Target, a bacterial peptidase M15C domain-containing protein: MDYFDRTILPKKSEMNPGVSSPKNTFMKEILGEPVVGGKYDPNGHGTPINNPVFKEQTATLDVGPFKATGLKVALASLIKVMTAVQHSQPELYKILRSDGMLVARFTKIRQPDGSLKIGPGISNHSWGTAIDIKLLEVTDRQGDGKVLRGLLALSPFFSQFGWYWGAEFPVEDSMHFEVSQEQLAKWNSAGLLKK

Starting minibinder: MNLDELFEQAGKNKDLLVYLAIALDIILEYAEKVAEGKKPESKKELLEKQKKFLKDFLKSQNVKKGSAEYKDIMKKGEKLFKALFGN

A model of the two together, with the target as the first chain:
Amino acid sequence: MDYFDRTILPKKSEMNPGVSSPKNTFMKEILGEPVVGGKYDPNGHGTPINNPVFKEQTATLDVGPFKATGLKVALASLIKVMTAVQHSQPELYKILRSDGMLVARFTKIRQPDGSLKIGPGISNHSWGTAIDIKLLEVTDRQGDGKVLRGLLALSPFFSQFGWYWGAEFPVEDSMHFEVSQEQLAKWNSAGLLKK
Amino acid sequence: MNLDELFEQAGKNKDLLVYLAIALDIILEYAEKVAEGKKPESKKELLEKQKKFLKDFLKSQNVKKGSAEYKDIMKKGEKLFKALFGN
Repeated sequence: MDYFDRTILPKKSEMNPGVSSPKNTFMKEILGEPVVGGKYDPNGHGTPINNPVFKEQTATLDVGPFKATGLKVALASLIKVMTAVQHSQPELYKILRSDGMLVARFTKIRQPDGSLKIGPGISNHSWGTAIDIKLLEVTDRQGDGKVLRGLLALSPFFSQFGWYWGAEFPVEDSMHFEVSQEQLAKWNSAGLLKK
Repeated sequence: MNLDELFEQAGKNKDLLVYLAIALDIILEYAEKVAEGKKPESKKELLEKQKKFLKDFLKSQNVKKGSAEYKDIMKKGEKLFKALFGN
């Protein structure tokens, strides 16, 4: 399989069964605001996290194919994802690269004219529960209705562990995987998250 | 040893990543049972579960059963998980 070939996205009705993308209000409720006062960079660049309760719950770990900085329990889940990929598709595993995990920032959504709309939403990358995956140096184009075969092949491994695939976003983001609201609710109910 | 200590040590020593992954699987499954109102495992049952999960992990990493590496990992895992889940 050539993981760098592009193919048509699955039907949105077939993506993310039983899981949803967490909303900002939910994330603030379970983890607090990563940047106190909500003063994110207006241009969508990363802002240093400064909430001490939230920051204490983050770590930098080698998750297998790369190092990542994120929420501790999300990193643990990511290790399980990457272990499953290594076992089942070792050639895919070897080409996985991070394009960022914990980055406290506004959302960036490509518009039809090619520009980026910054905010007003806060990216779930701000809580260290979202990761962008590239294949070596190859990124996936947002909003064109197609996906790299390697990202399509990767998506079931994330779904197995309660992650939501950004390919289902209104402007699809096939590089983006984030812990679902449902999985986060389970962790919160289990006392694994602090606000 | 608690979970935060294991995260700290795994960040310093990649050899501990396997134990972090197994410990978190066990903790999350235990927490899910409690959240669902089910009867969670006893400490003895958790120790047996860690052995099963660690064996499955080693098989997935092609570590031969009975090898010196296999035996060393299983022995260190038992000691670590007794400190984490045991009496």

All structures and binding outcomes here were predicted by computation, and none was measured experimentally.

## Mutant 1

Lys14Leu and Asp25Ser changed two residues in the binder's second helix that formed salt bridges with target Asp62 and Lys80, respectively. The predicted affinity trailed that of the starting design, which remained the baseline. No reliable pose emerged, possibly because both charge pairs were removed at once.

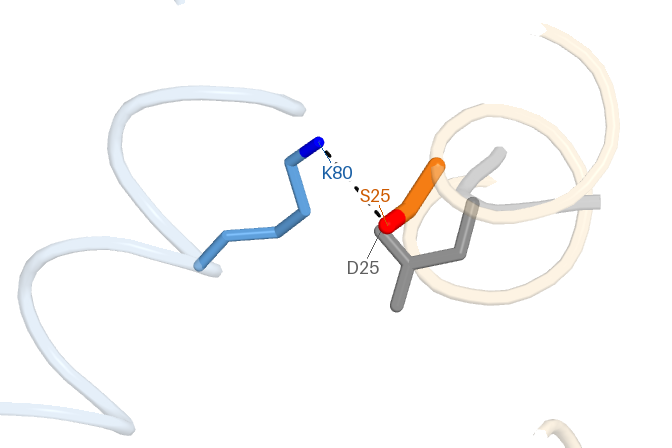
Asp25Ser beside target Lys80, with the old side chain gray, the new one orange and target residues blue. Each close-up shows one of several predicted models, with close polar atoms joined by dashes; the discussion ignores those that don't recur across predictions.

## Mutant 2

Lys14Asn and Asp25Asn altered the same salt-bridging residues, while Leu20Ile replaced one that grazed target Leu61 and Ile79. In the model, these changes made the binder less sticky, and they were dropped. Its placement was uncertain. Asparagine can hydrogen-bond, but lacks the charge for a salt bridge.

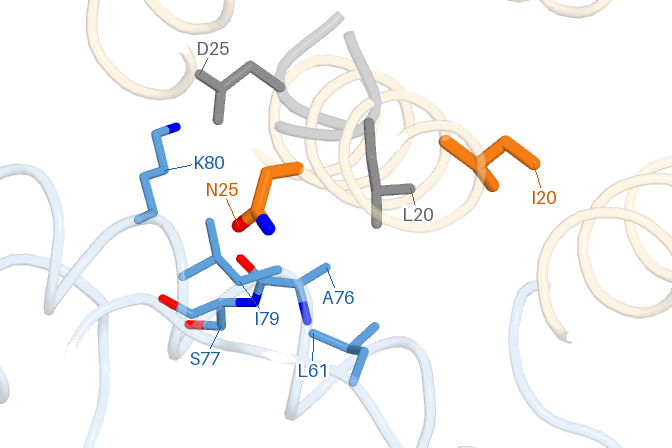
Asp25Asn and Leu20Ile with target Leu61, Ala76, Ile79 and Lys80.

## Mutant 3

Ser60Glu changed a third-helix residue that lay against target His87 and shared a backbone hydrogen bond with it. Predicted binding was judged better, and this became the baseline. Glu60 still met His87, without that bond. Binder Ile27 gained contact with target Leu192 and binder Glu32 bridged to target Lys186, while binder Phe57 left target Thr83. The benefit may have come from this wider resettling.

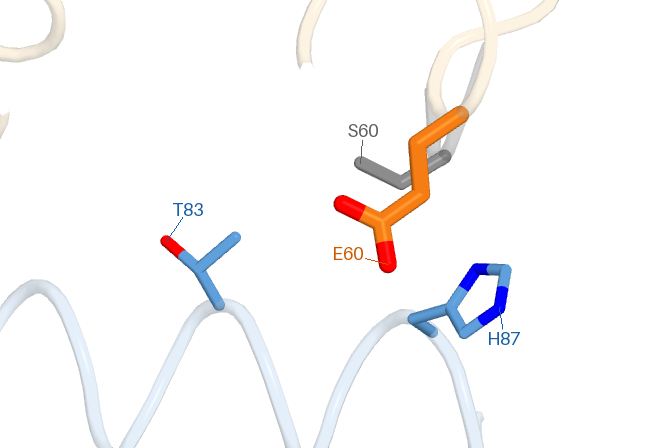
Ser60Glu with target Thr83 and His87.

## Mutant 4

Ile22Thr changed a second-helix residue with no persistent target contact. The computed affinity fell far below the baseline's, and the change was set aside. There was no dependable pose, and the contacts did not explain the loss.

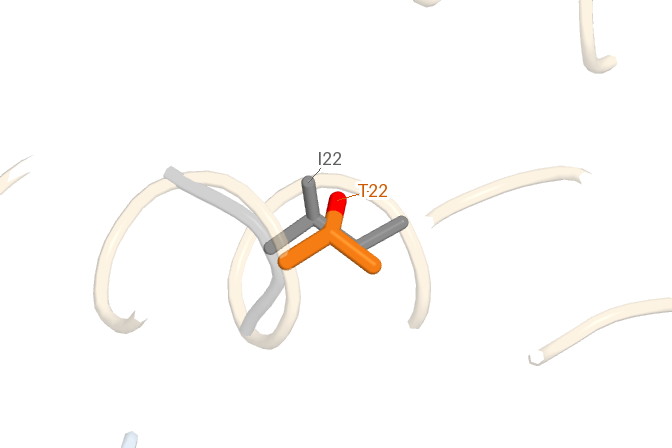
Ile22Thr, with no target residue near enough to draw.

## Mutant 5

Ala10Gly removed a first-helix methyl group that brushed target Leu61. The binder was predicted to be much less sticky, so Ala10 stayed. The complex could not be modelled with confidence. Glycine's flexibility may have destabilized the helix.

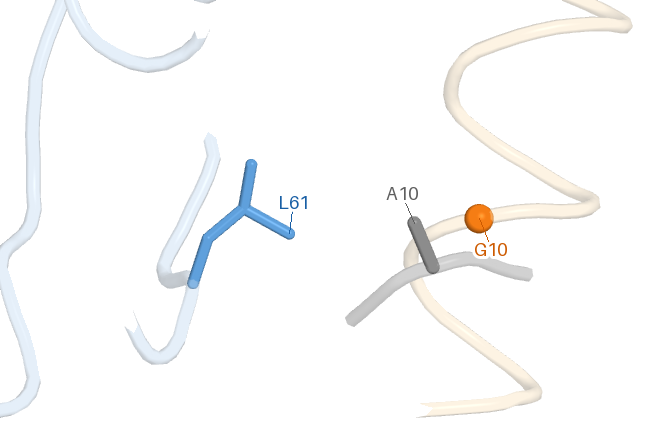
Ala10Gly beside target Leu61.

## Mutant 6

Leu17Phe, Asp25Gln and Leu28Ala came together. Leu17 had rested on target Leu61, Asp62 and Ile79, Asp25 had paired with target Lys80, and Leu28 had met target Lys186 and Trp187. Modelled binding was judged far worse, and none was kept. Without a reliable pose, crowding, lost charge and lost packing were all possible causes.

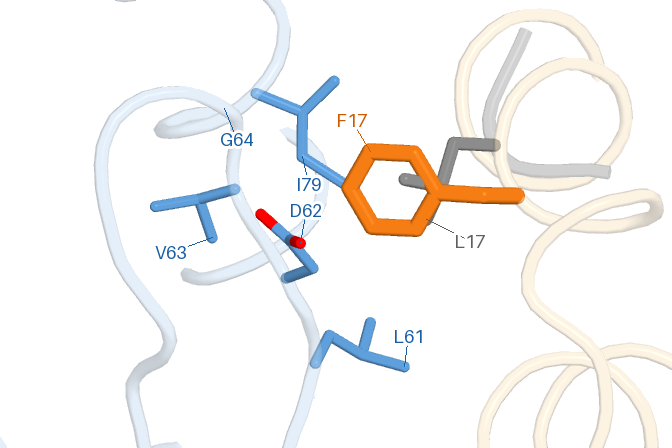
Leu17Phe with target Leu61, Asp62, Val63, Gly64 and Ile79.

## Mutant 7

Leu3Ile, Leu24Val and Asp25Ser changed residues that, respectively, skimmed target Leu192, sat against target Ala76 and bridged to target Lys80. The expected affinity trailed far behind the baseline, which stood. No clear pose was found. Besides the lost charge, the two beta-branched replacements may have suited their helices less well than leucine.

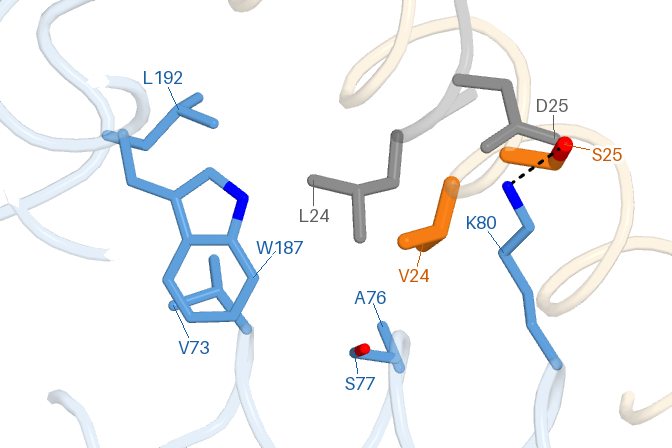
Leu24Val and Asp25Ser with target Ala76, Lys80, Trp187 and Leu192.

## Mutant 8

Phe7Asp replaced a first-helix ring lying on target Leu61, Lys72 and Ala76. With it came Ala21Ile, in light contact with target Ile79 and Lys80, and Leu28Gly, beside target Lys186 and Trp187. The set made the modelled binder far less sticky and was discarded. Its docking was unresolved. Putting charge on a largely nonpolar patch was one plausible cost among several.

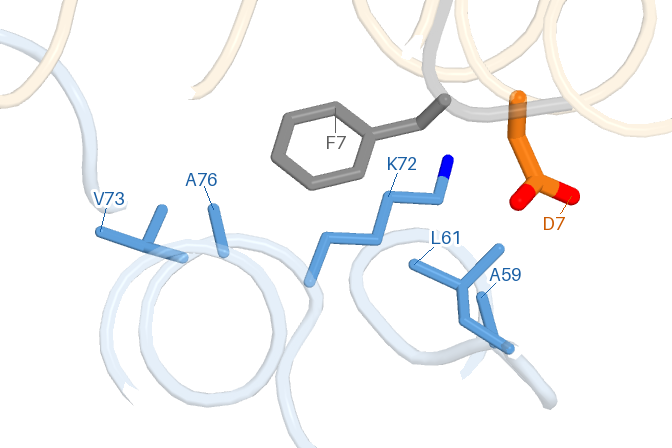
Phe7Asp with target Leu61, Lys72, Val73 and Ala76.

## Mutant 9

Phe7Tyr added a hydroxyl to that same ring, Lys14Glu reversed the charge paired with target Asp62, and Leu24Met changed the residue against target Ala76. Predicted binding was judged much worse, and the baseline was unchanged. No trustworthy pose resulted. Glu14 might have repelled Asp62, though no change was isolated.

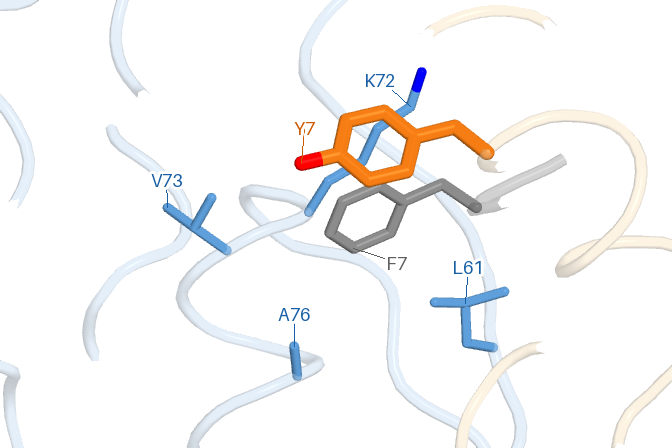
Phe7Tyr with target Leu61, Lys72, Val73 and Ala76.

## Mutant 10

Lys14Phe alone replaced the lysine bridging to target Asp62. Its computed affinity fell far short of the baseline's, so Lys14 stayed. The pose was uncertain. In this background, the ring apparently did not compensate for the salt bridge.

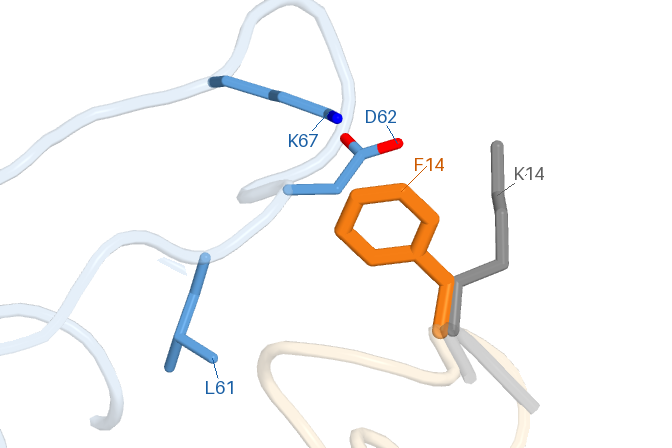
Lys14Phe with target Leu61, Asp62 and Lys67.

## Mutant 11

Ile22Thr, at a position without steady contact, was combined with Ile27Phe and Ala31Lys, at positions touching target Leu192 and Ala190, respectively. The binder was predicted to be stickier, and all three entered the baseline.

Phe27 and Lys31 kept those partners, and Thr22 grazed target Lys80. Binder Ala21 settled against target Ala76 and Lys80, binder Leu24 left Ala76, and binder Asp4 neared the like-charged target Glu56. Larger side chains may have covered Leu192 and Ala190 better, but credit could not be divided, and Ile22Thr alone had fared poorly.

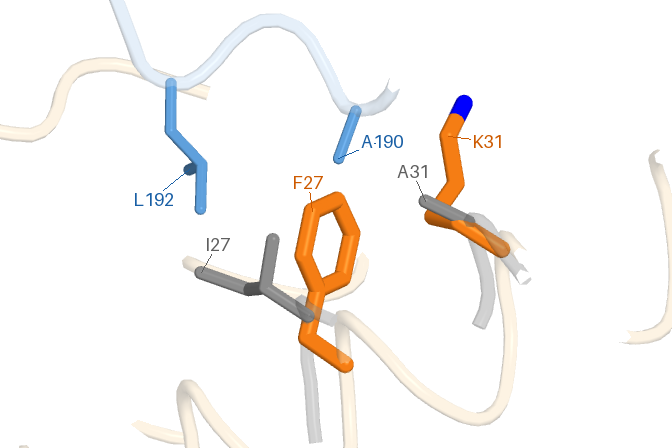
Ile27Phe and Ala31Lys with target Ala190 and Leu192.

## Mutant 12

Asp25Asn, now alone, neutralized the partner of target Lys80. Modelled binding was judged far worse, and Asp25 was retained. No credible pose remained. Since asparagine is nearly the same size, the missing charge was the likely cause.

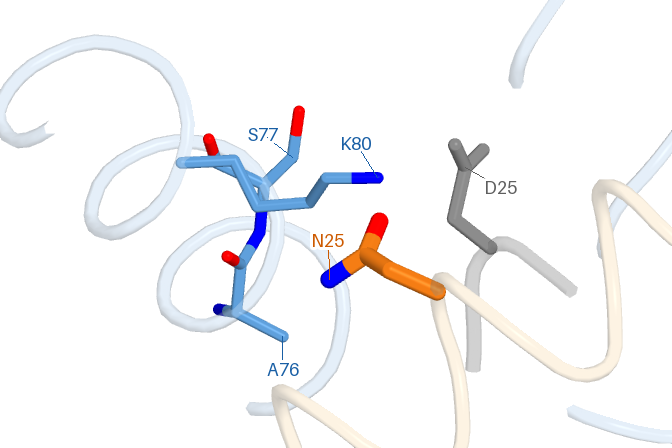
Asp25Asn with target Ala76, Ser77 and Lys80.

## Mutant 13

Asp25Gly removed the side chain bridging to target Lys80 altogether. The predicted affinity lagged far behind the baseline's, and the change was dropped. Placement was again unreliable, consistent with a need for the acid, although glycine may also have loosened the helix.

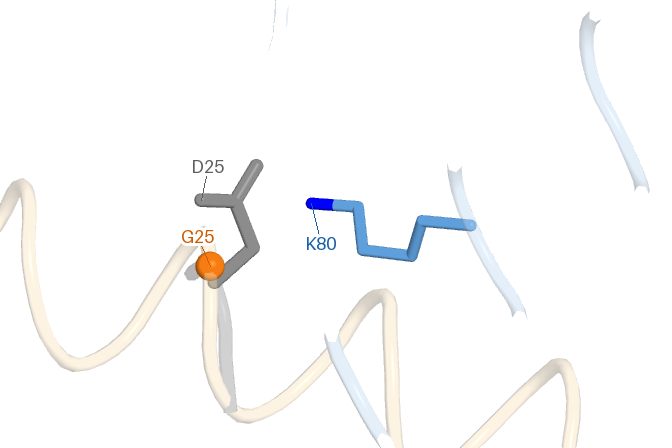
Asp25Gly beside target Lys80.

## Mutant 14

Leu28Val shortened the side chain lying against target Lys186 and Trp187. This made the binder stickier in the prediction and was carried forward. Val28 kept only Lys186, binder Leu17 lost target Leu61, and binder Glu32 lost its salt bridge to Lys186. These losses did not explain the gain, though a compact side chain may have fitted more easily.

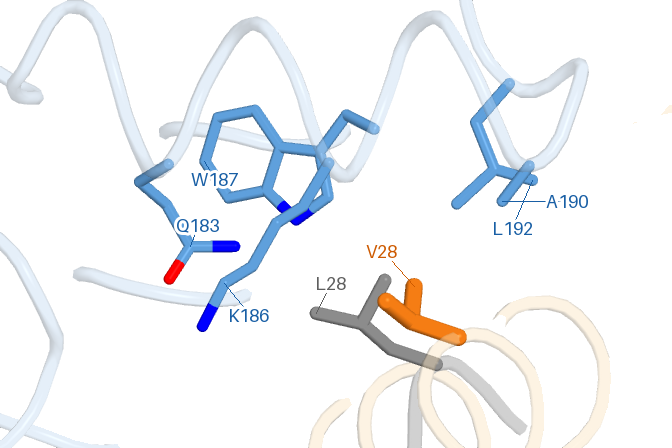
Leu28Val with target Lys186, Trp187, Ala190 and Leu192.

## Mutant 15

Phe7Lys replaced the ring on target Leu61, Lys72 and Ala76. Computed binding was judged much worse, so Phe7 stayed. No firm pose was obtained. Lysine probably covered the patch poorly and may have repelled target Lys72.

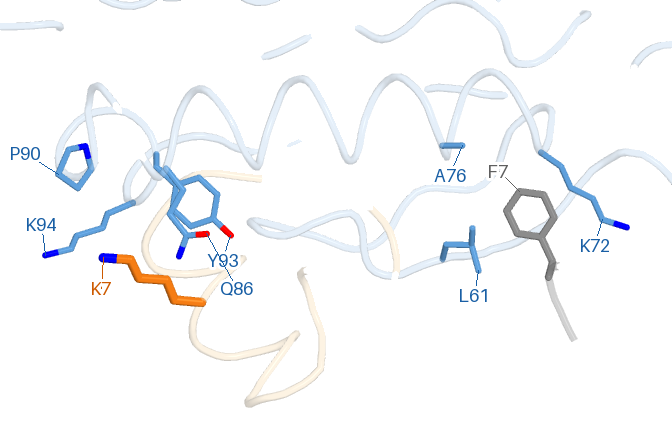
Phe7Lys with target Leu61, Lys72 and Ala76 among the residues drawn.

## Mutant 16

Lys14Phe again replaced the salt-bridge partner of target Asp62, this time with Lys76Asn, at a fourth-helix binder position lacking steady target contact. The predicted affinity exceeded the baseline's, and both changes were adopted.

Phe14 spread over target Asp62, Val63, Gly64 and Ile79, binder Leu17 regained target Leu61, and binder Asn76 stayed off the interface. Broader packing plausibly made up for the salt bridge. Given mutant 10, this seemed to depend on Lys76Asn, the changes adopted in between, or both.

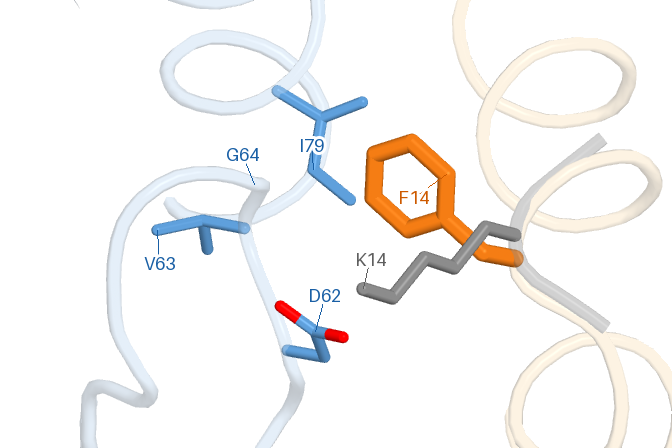
Lys14Phe with target Asp62, Val63, Gly64 and Ile79.

## Mutant 17

Lys31Leu changed the second-helix residue resting on target Ala190. The binder was predicted to be far less sticky, and Lys31 was kept. The pose was indeterminate, and the contacts offered no clear reason. This site may have been too exposed for leucine.

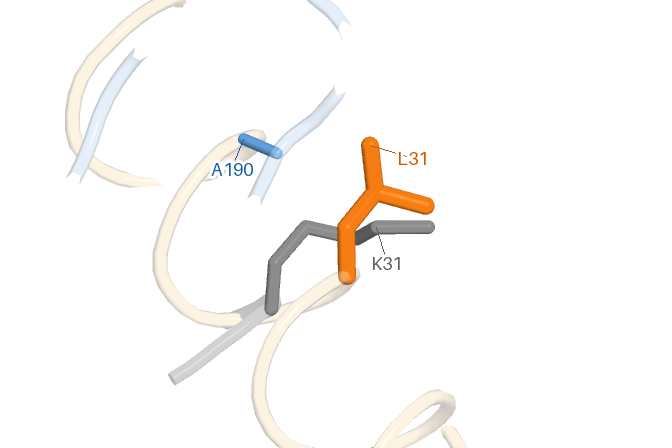
Lys31Leu beside target Ala190.

## Final design

Mutant 16 was the best overall, with a confidently modelled interface and far better predicted binding than the start. It carried Lys14Phe, Ile22Thr, Ile27Phe, Leu28Val, Ala31Lys, Ser60Glu and Lys76Asn.

Final sequence: MNLDELFEQAGKNFDLLVYLATALDIFVEYKEKVAEGKKPESKKELLEKQKKFLKDFLKEQNVKKGSAEYKDIMKNGEKLFKALFGN

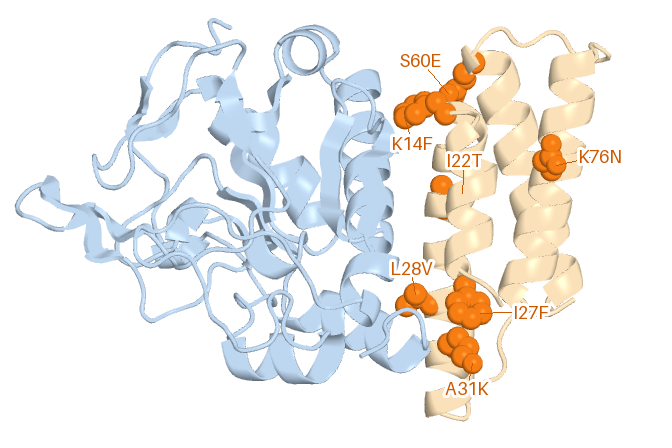
The final complex, with the target pale blue, the binder pale orange and side chains differing from the start as orange spheres.

## What the predictions favored

The predictions favored broad nonpolar packing, mostly from the binder's first two helices. Binder Phe7 covered target Leu61, Lys72 and Ala76, with binder Leu17 on target Leu61 and Ile79 and small Ala21 on target Ala76 and Lys80. Binder Phe14 suited the target's Asp62 to Gly64 loop, but only in the later background. Binder Leu3, Leu24 and Phe27 gathered around target Leu192. At binder position 28, against target Lys186, valine was preferred to leucine, and at position 31, against target Ala190, lysine was preferred to leucine.

Acidic side chains supplied the polar anchors. Binder Asp25 paired with target Lys80, and every mutant that replaced it had weaker predicted binding. Binder Asp4 bridged to target Lys72, despite nearby target Glu56, and binder Glu60 hydrogen-bonded to target His87 in the final model.

The predictions argued against neutralizing binder position 25, putting charge at position 7, and placing glycine in the contacting helices. They also warned against dismissing a change on one background, since Ile22Thr and Lys14Phe each fared poorly alone yet appeared in the final design.